# Reading a nanobody's interface with Lin1761

Our target was the Lin1761 protein: MKNNNLSDARKEKGLTQQELAEKLQVRKSTVSNWETGYSSPGISTAIQTAIILDKDVSFLFGNKVQETHTRVRD

Our starting binder was this nanobody, 116 residues long: QLQLVESGGGLVQAGGSLRLSCTASGSTYNMGWFRQGPGKEREFVAYIFRSTGTTYYADSVKGRFTISRDNAKNTLYLQMNSLKSEDTAVYYCAASLNYYGTDLVWGKGTRVTVSS

Structure prediction before any mutation:
Amino acid sequence: MKNNNLSDARKEKGLTQQELAEKLQVRKSTVSNWETGYSSPGISTAIQTAIILDKDVSFLFGNKVQETHTRVRD
Amino acid sequence: QLQLVESGGGLVQAGGSLRLSCTASGSTYNMGWFRQGPGKEREFVAYIFRSTGTTYYADSVKGRFTISRDNAKNTLYLQMNSLKSEDTAVYYCAASLNYYGTDLVWGKGTRVTVSS
């Protein structure tokens, strides 16, 4: 499922995927994967993204952050 | 193994206040609070970055809740003011194990019930 809230918020700030990735210390492909819905960020990175884009973290990522890497691993 | 133990939950009337605590058994990185209300998915509440002290809040709690930590005591706090019935939930402390927060340690949770 594509993440239009993320991509729209990024574009609203005038940032390319590469520029956002650099601010977050991740690869451009990682940001691309978040926007296409193939992966979700961990909570620290999701919050950094929300701060950079001046958006609510739940608006940007919803429950995907909570589902992806927290309890299910162990 | 790192363990997190929450306390401070209870029954409180709407408009009231509670302070939650979370004591870690060892050094922690970034920490935060999440909550799960009846019949709802778990949701983010507040987060604090260890190195910068930067705090971040869900929109639903901004201005009412304050996250803080005491690194000397390995303790995370959540001051909850102006409580609403919608704040009723089990509140979970979480600590990140890595830079990205992709691997979290969770506490057992503490129940907060806000009566109208």

Residues are numbered sequentially along each chain, without an antibody scheme. Every structure and outcome here was computed, and none was checked by experiment.

The site centred on a target helix carrying I43, S44, I47 and I51, together with Q25 and V26 and the stretch from K55 to V57. The nanobody met it with aromatic side chains and with its third binding loop, CDR3. Each variant was made from, and compared with, the best design so far, which I'll call the reference.

## The aromatic face and CDR3

We began with Y to V at position 56, and predicted affinity went sharply down. The binder's Y56 had rested against the target's I47, A50, I51 and V57 and hydrogen-bonded to the backbone of K55 and V57. With valine, no reliable complex emerged. Being hydrophobic was apparently not enough without tyrosine's reach or hydroxyl, and the start remained the reference.

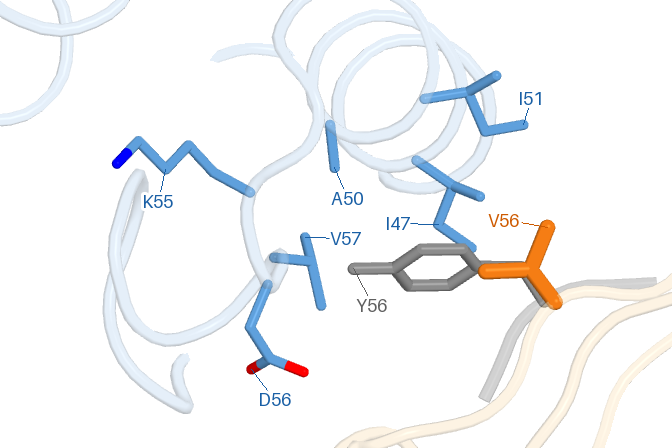
Y to V at position 56, with the old side chain gray, the new one orange, and target residues I47, A50, I51, K55, D56 and V57 blue. Each close-up shows one of several predicted models, with close polar atoms joined by dashes; some don't hold up in repeat predictions, and the text doesn't count them.

The predicted binding call for S to G at position 96 was a loss. Serine had only grazed the target's S44, and glycine made no lasting contact. Further along, the binder's Y100 lost its hydrogen bonds to the target backbone at Q25 and T45, so the flexible glycine may have unsettled the loop.

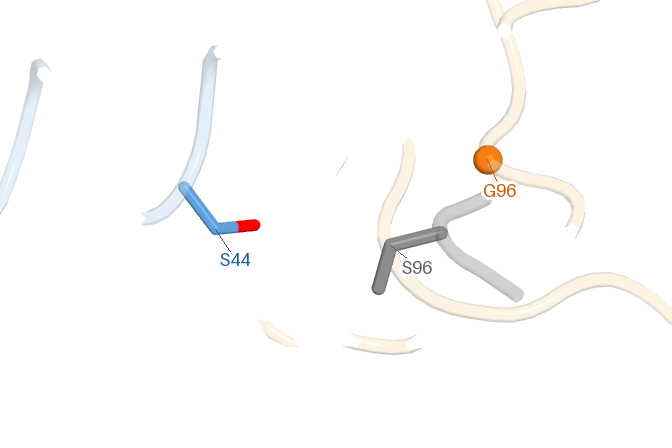
S to G at position 96, beside the target's S44.

Next came S to D at position 96 with Y to A at position 99, and the modelled hold was far looser. The old residues had brushed the target's S44 and hydrogen-bonded to its Q25, respectively. This variant could not be placed with confidence, and we can't divide the blame between its changes.

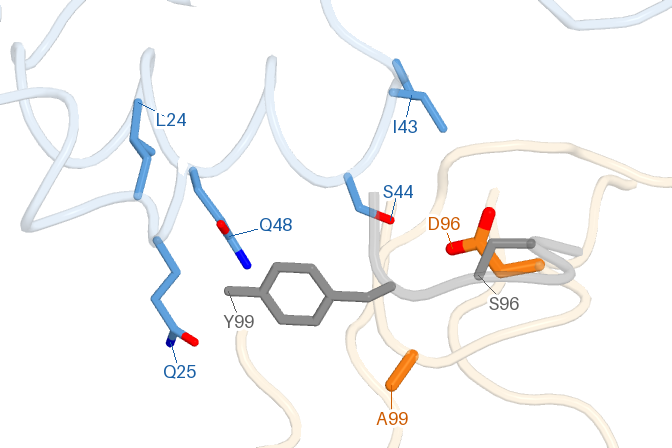
S to D at position 96 and Y to A at position 99, laid onto the reference's pose near the target's Q25, S44 and Q48.

With Y to R at position 99 and T to N at position 102, predicted affinity was about flat. Arginine still reached the target's Q25, bonding to its backbone, although the binder's Y100 lost its own bond there. Asparagine skimmed the target's G42 and H69, as threonine had, and also R71. We kept the starting reference.

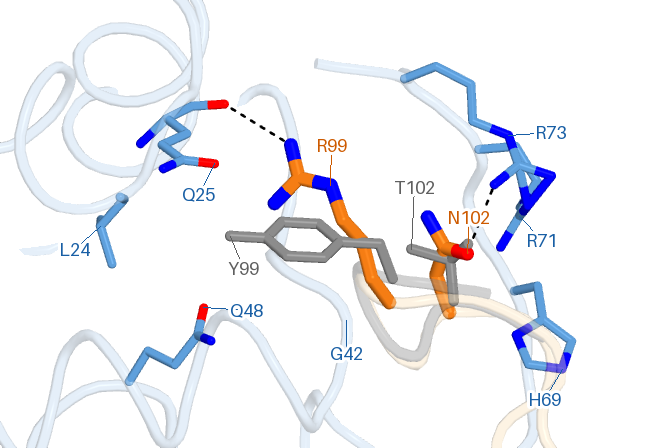
Y to R at position 99 and T to N at position 102, near the target's Q25, G42, H69 and R71.

For Y to K at position 100, the computed binding call was a loss. Lysine kept the backbone bond to the target's S44, but gave up tyrosine's bonds to Q25 and T45 and its packing against V26. A flexible, charged chain seemed a poor substitute for the ring.

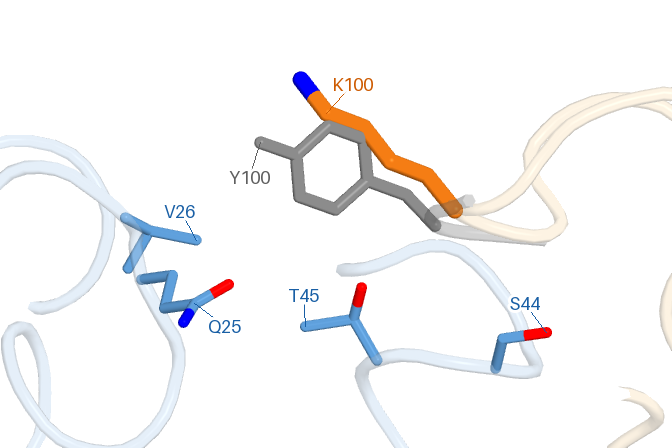
Y to K at position 100, with the target's Q25, V26, S44 and T45.

Changing T to F at position 54 and Y to E at position 56 left the predicted hold much looser. The binder's T54 had only just reached the target's I51, whereas Y56 had covered the hydrophobic patch there. No dependable arrangement was found. Putting a charge on that patch was a plausible cause, though the bulky phenylalanine may have contributed.

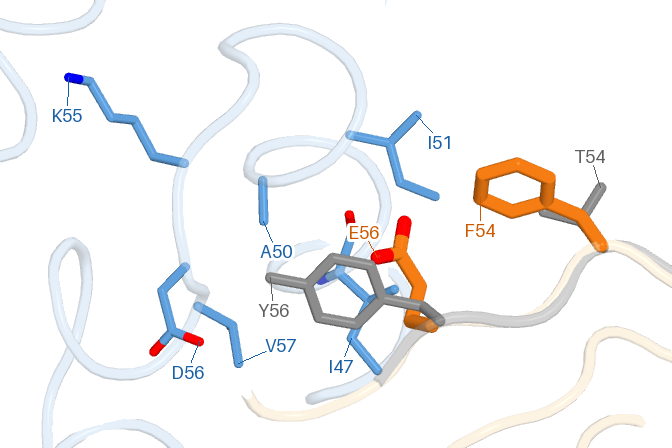
T to F at position 54 and Y to E at position 56, laid onto the reference's pose by the target's I47, A50, I51 and V57.

## Along the target's helix

With N to D at position 30 and T to N at position 102, predicted affinity went up. Aspartate kept the hydrogen bond to the target's S44, and position 102 still made only glancing contact. Elsewhere, the binder's D103 gained a salt bridge to the target's R71. That may have outweighed what went missing: the binder's D59 lost its backbone bond and packing with the target's D56, and Y100 its bond to the target's Q25. Neither change was tested alone, and both entered the new reference.

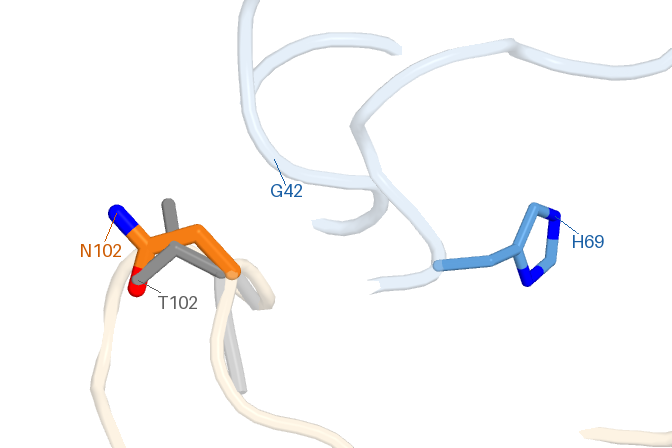
T to N at position 102, near the target's G42 and H69.

The predicted binding call for D to R at position 30 with Y to L at position 99 was a heavy loss. In the reference, these residues hydrogen-bonded to the target's S44 and Q48, respectively. The variant had no trustworthy placement. Arginine may have crowded S44, and leucine's side chain cannot hydrogen-bond, so either could have mattered.

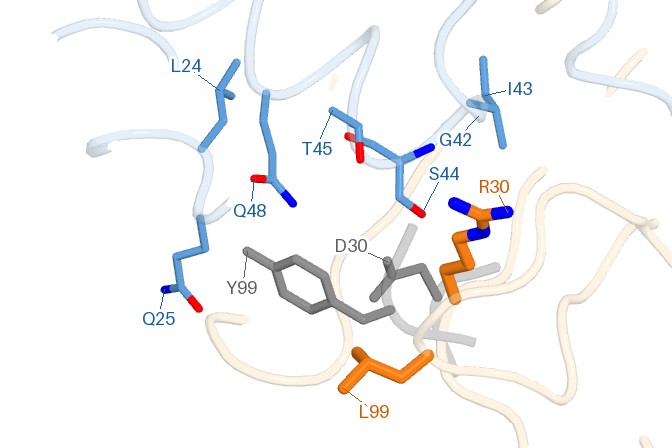
D to R at position 30 and Y to L at position 99, laid onto the reference's pose near the target's Q25, S44 and Q48.

Then came D to N at position 30 with Y to D at position 100, and the modelled hold was looser. The binder's N30 still bonded to the target's S44. Its D100 added bonds to the target's G42, I43 and T45, and its D59 regained the lost contacts, but the packing against the target's V26 vanished. Perhaps the new bonds could not repay the loss of the ring, though the reversal at position 30 could also have counted.

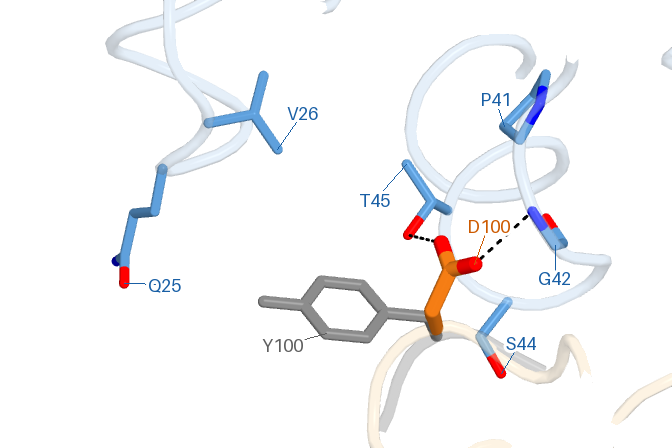
Y to D at position 100, among the target's Q25, V26, G42, S44 and T45.

With Y to I at position 56 and Y to V at position 99, predicted affinity fell steeply. The first tyrosine had covered the target's hydrophobic patch, and the second had bonded to its Q48. No reliable complex emerged, echoing valine at position 56, although here the cause was not isolated.

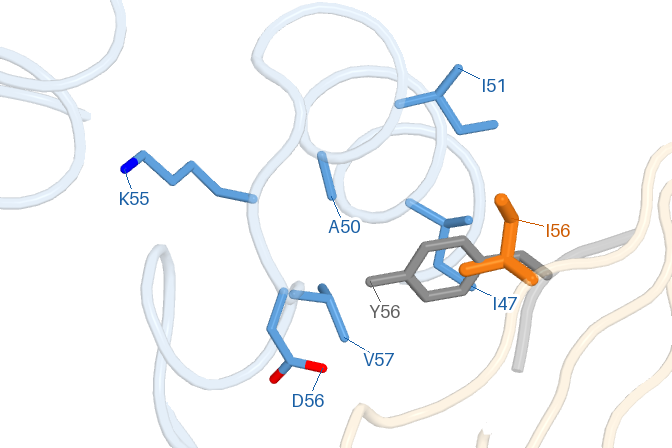
Y to I at position 56, facing the target's I47, A50, I51 and V57.

## The loop flanks

The computed binding call for L to V at position 104 was a gain. Both side chains nestled against the target's I43, but with valine the binder's Y99 and Y100 recovered their hydrogen bonds to the target's Q25. The shorter, branched residue may have let CDR3 settle better, and it joined the reference.

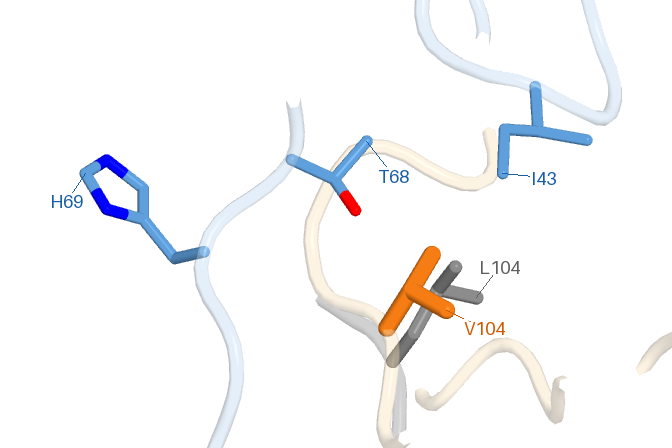
L to V at position 104, with the target's I43, T68 and H69.

Changing Y to L at position 29 and N to D at position 98 made the predicted hold tighter. Neither position touched the target consistently, before or after, so their own contacts don't explain it. The binder's N102 did gain a bond to the backbone of the target's G42, suggesting an indirect effect. Both changes were carried forward.

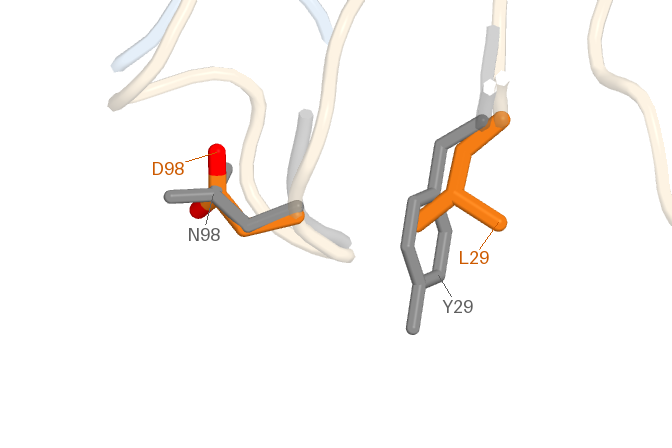
Y to L at position 29 and N to D at position 98, with no target residue close enough to draw.

## Around the target's S44 and V26

With Y to D at position 47 and Y to S at position 100, predicted affinity went far down. The binder's Y47 had lain across the target's I43, S44 and I47 while hydrogen-bonding to S44, and its Y100 had leaned on the target's V26. With small polar groups replacing both rings, the binder could not be placed confidently, possibly for want of that packing.

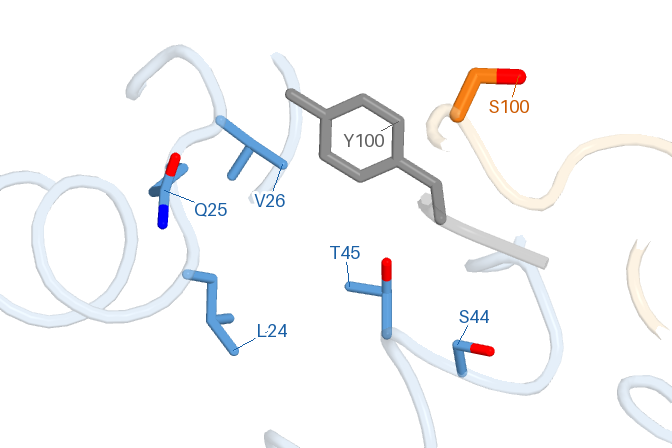
Y to S at position 100, laid onto the reference's pose by the target's Q25, V26, S44 and T45.

The predicted binding call for Y to I at position 100 was a loss. Isoleucine kept the backbone bonds to the target's S44 and T45 and added one to I43, but engaged neither Q25 nor V26. The binder's Y99 and N102 also lost their bonds to the target's Q25 and G42. Backbone pairing apparently could not make up for the missing tyrosine.

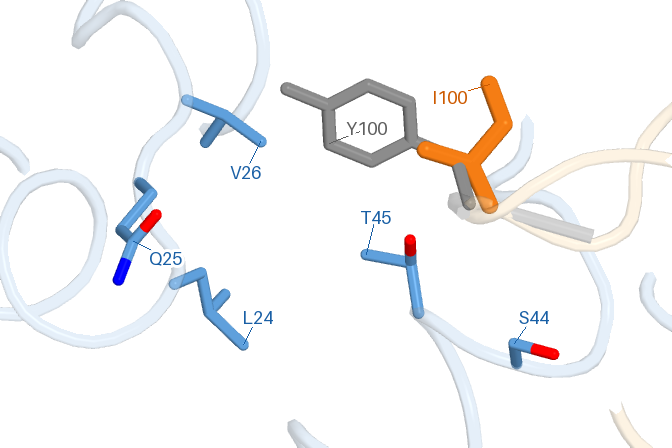
Y to I at position 100, near the target's Q25, V26, S44 and T45.

After D to Q at position 30 and Y to L at position 47, the modelled hold was far looser. Both old side chains had hydrogen-bonded to the target's S44, and the variant found no convincing position. Disturbing these partners together may have been the trouble, as may losing the ring's broad surface.

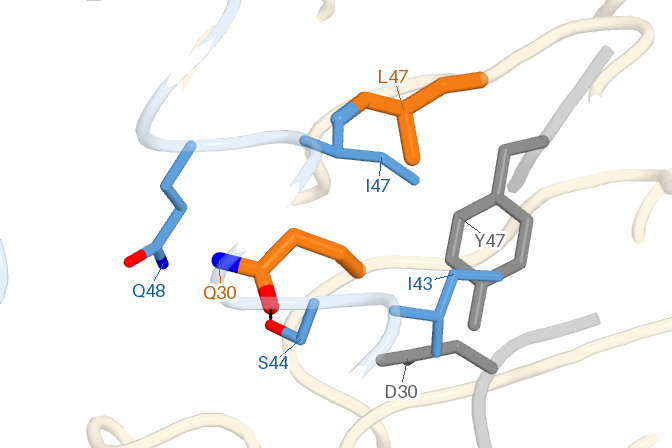
D to Q at position 30 and Y to L at position 47, with the target's I43, S44, I47 and Q48.

With Y to L at position 100, predicted affinity went down. Leucine preserved the backbone's bonds to the target's S44 and T45, but lost Q25 and V26, and the binder's Y99 let go of Q25 too. New contacts from the binder's R42 to the target's Q66, and from its V105 to the target's R73, did not compensate. Again, tyrosine seemed to offer more than hydrophobic bulk.

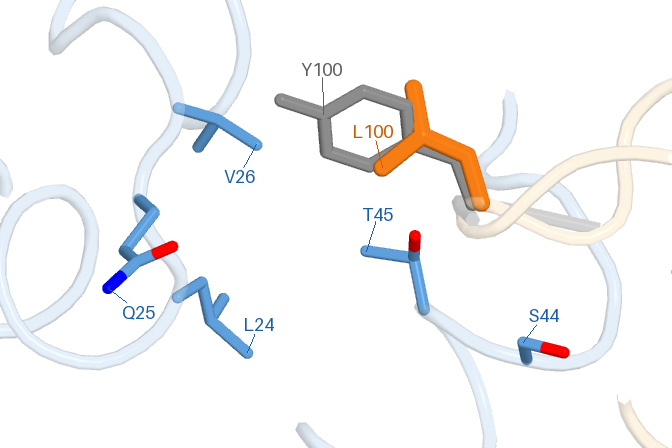
Y to L at position 100, beside the target's Q25, V26, S44 and T45.

## The whole interface

The best design overall carried Y to L at position 29, N to D at 30, N to D at 98, T to N at 102 and L to V at 104. Its interface was confidently modelled, and its predicted binding was far better than the start's.

Here is its sequence: QLQLVESGGGLVQAGGSLRLSCTASGSTLDMGWFRQGPGKEREFVAYIFRSTGTTYYADSVKGRFTISRDNAKNTLYLQMNSLKSEDTAVYYCAASLDYYGNDVVWGKGTRVTVSS

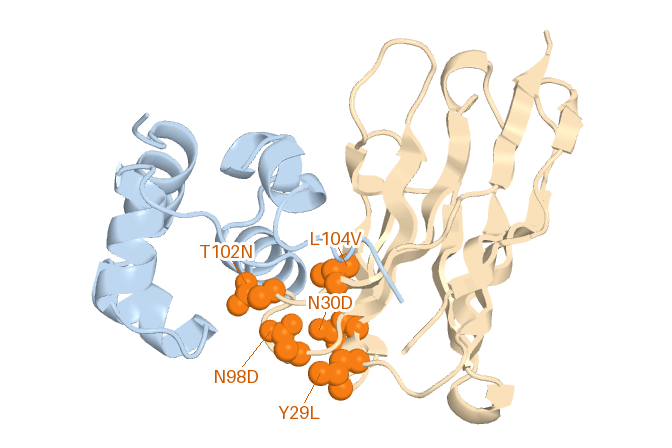
The final complex, with the target pale blue, the binder pale orange, and side chains that differ from the start as orange spheres.

So what did this target want? The predictions favored an aromatic face over its hydrophobic helix, built from the binder's F34, F44, Y47, F49 and Y56, with V104 and W106 also covering the target's I43. Tyrosine suited positions 47 and 56, where it both packed and hydrogen-bonded, and a short polar residue at 30 suited the target's S44.

In CDR3, they favored serine over glycine at 96, valine over leucine at 104, and tyrosine at 100 against the target's V26. The backbone of Y100 and G101 paired with the target's I43 to T45, and the binder's acidic D103 met the target's R71. Position 99 accepted arginine in one paired change.

The predictions argued against trading Y56 or Y100 for aliphatic or charged residues and, on paired changes only, against replacing Y47 or lengthening residue 30. They favored keeping those rings and adjusting the loop residues around them.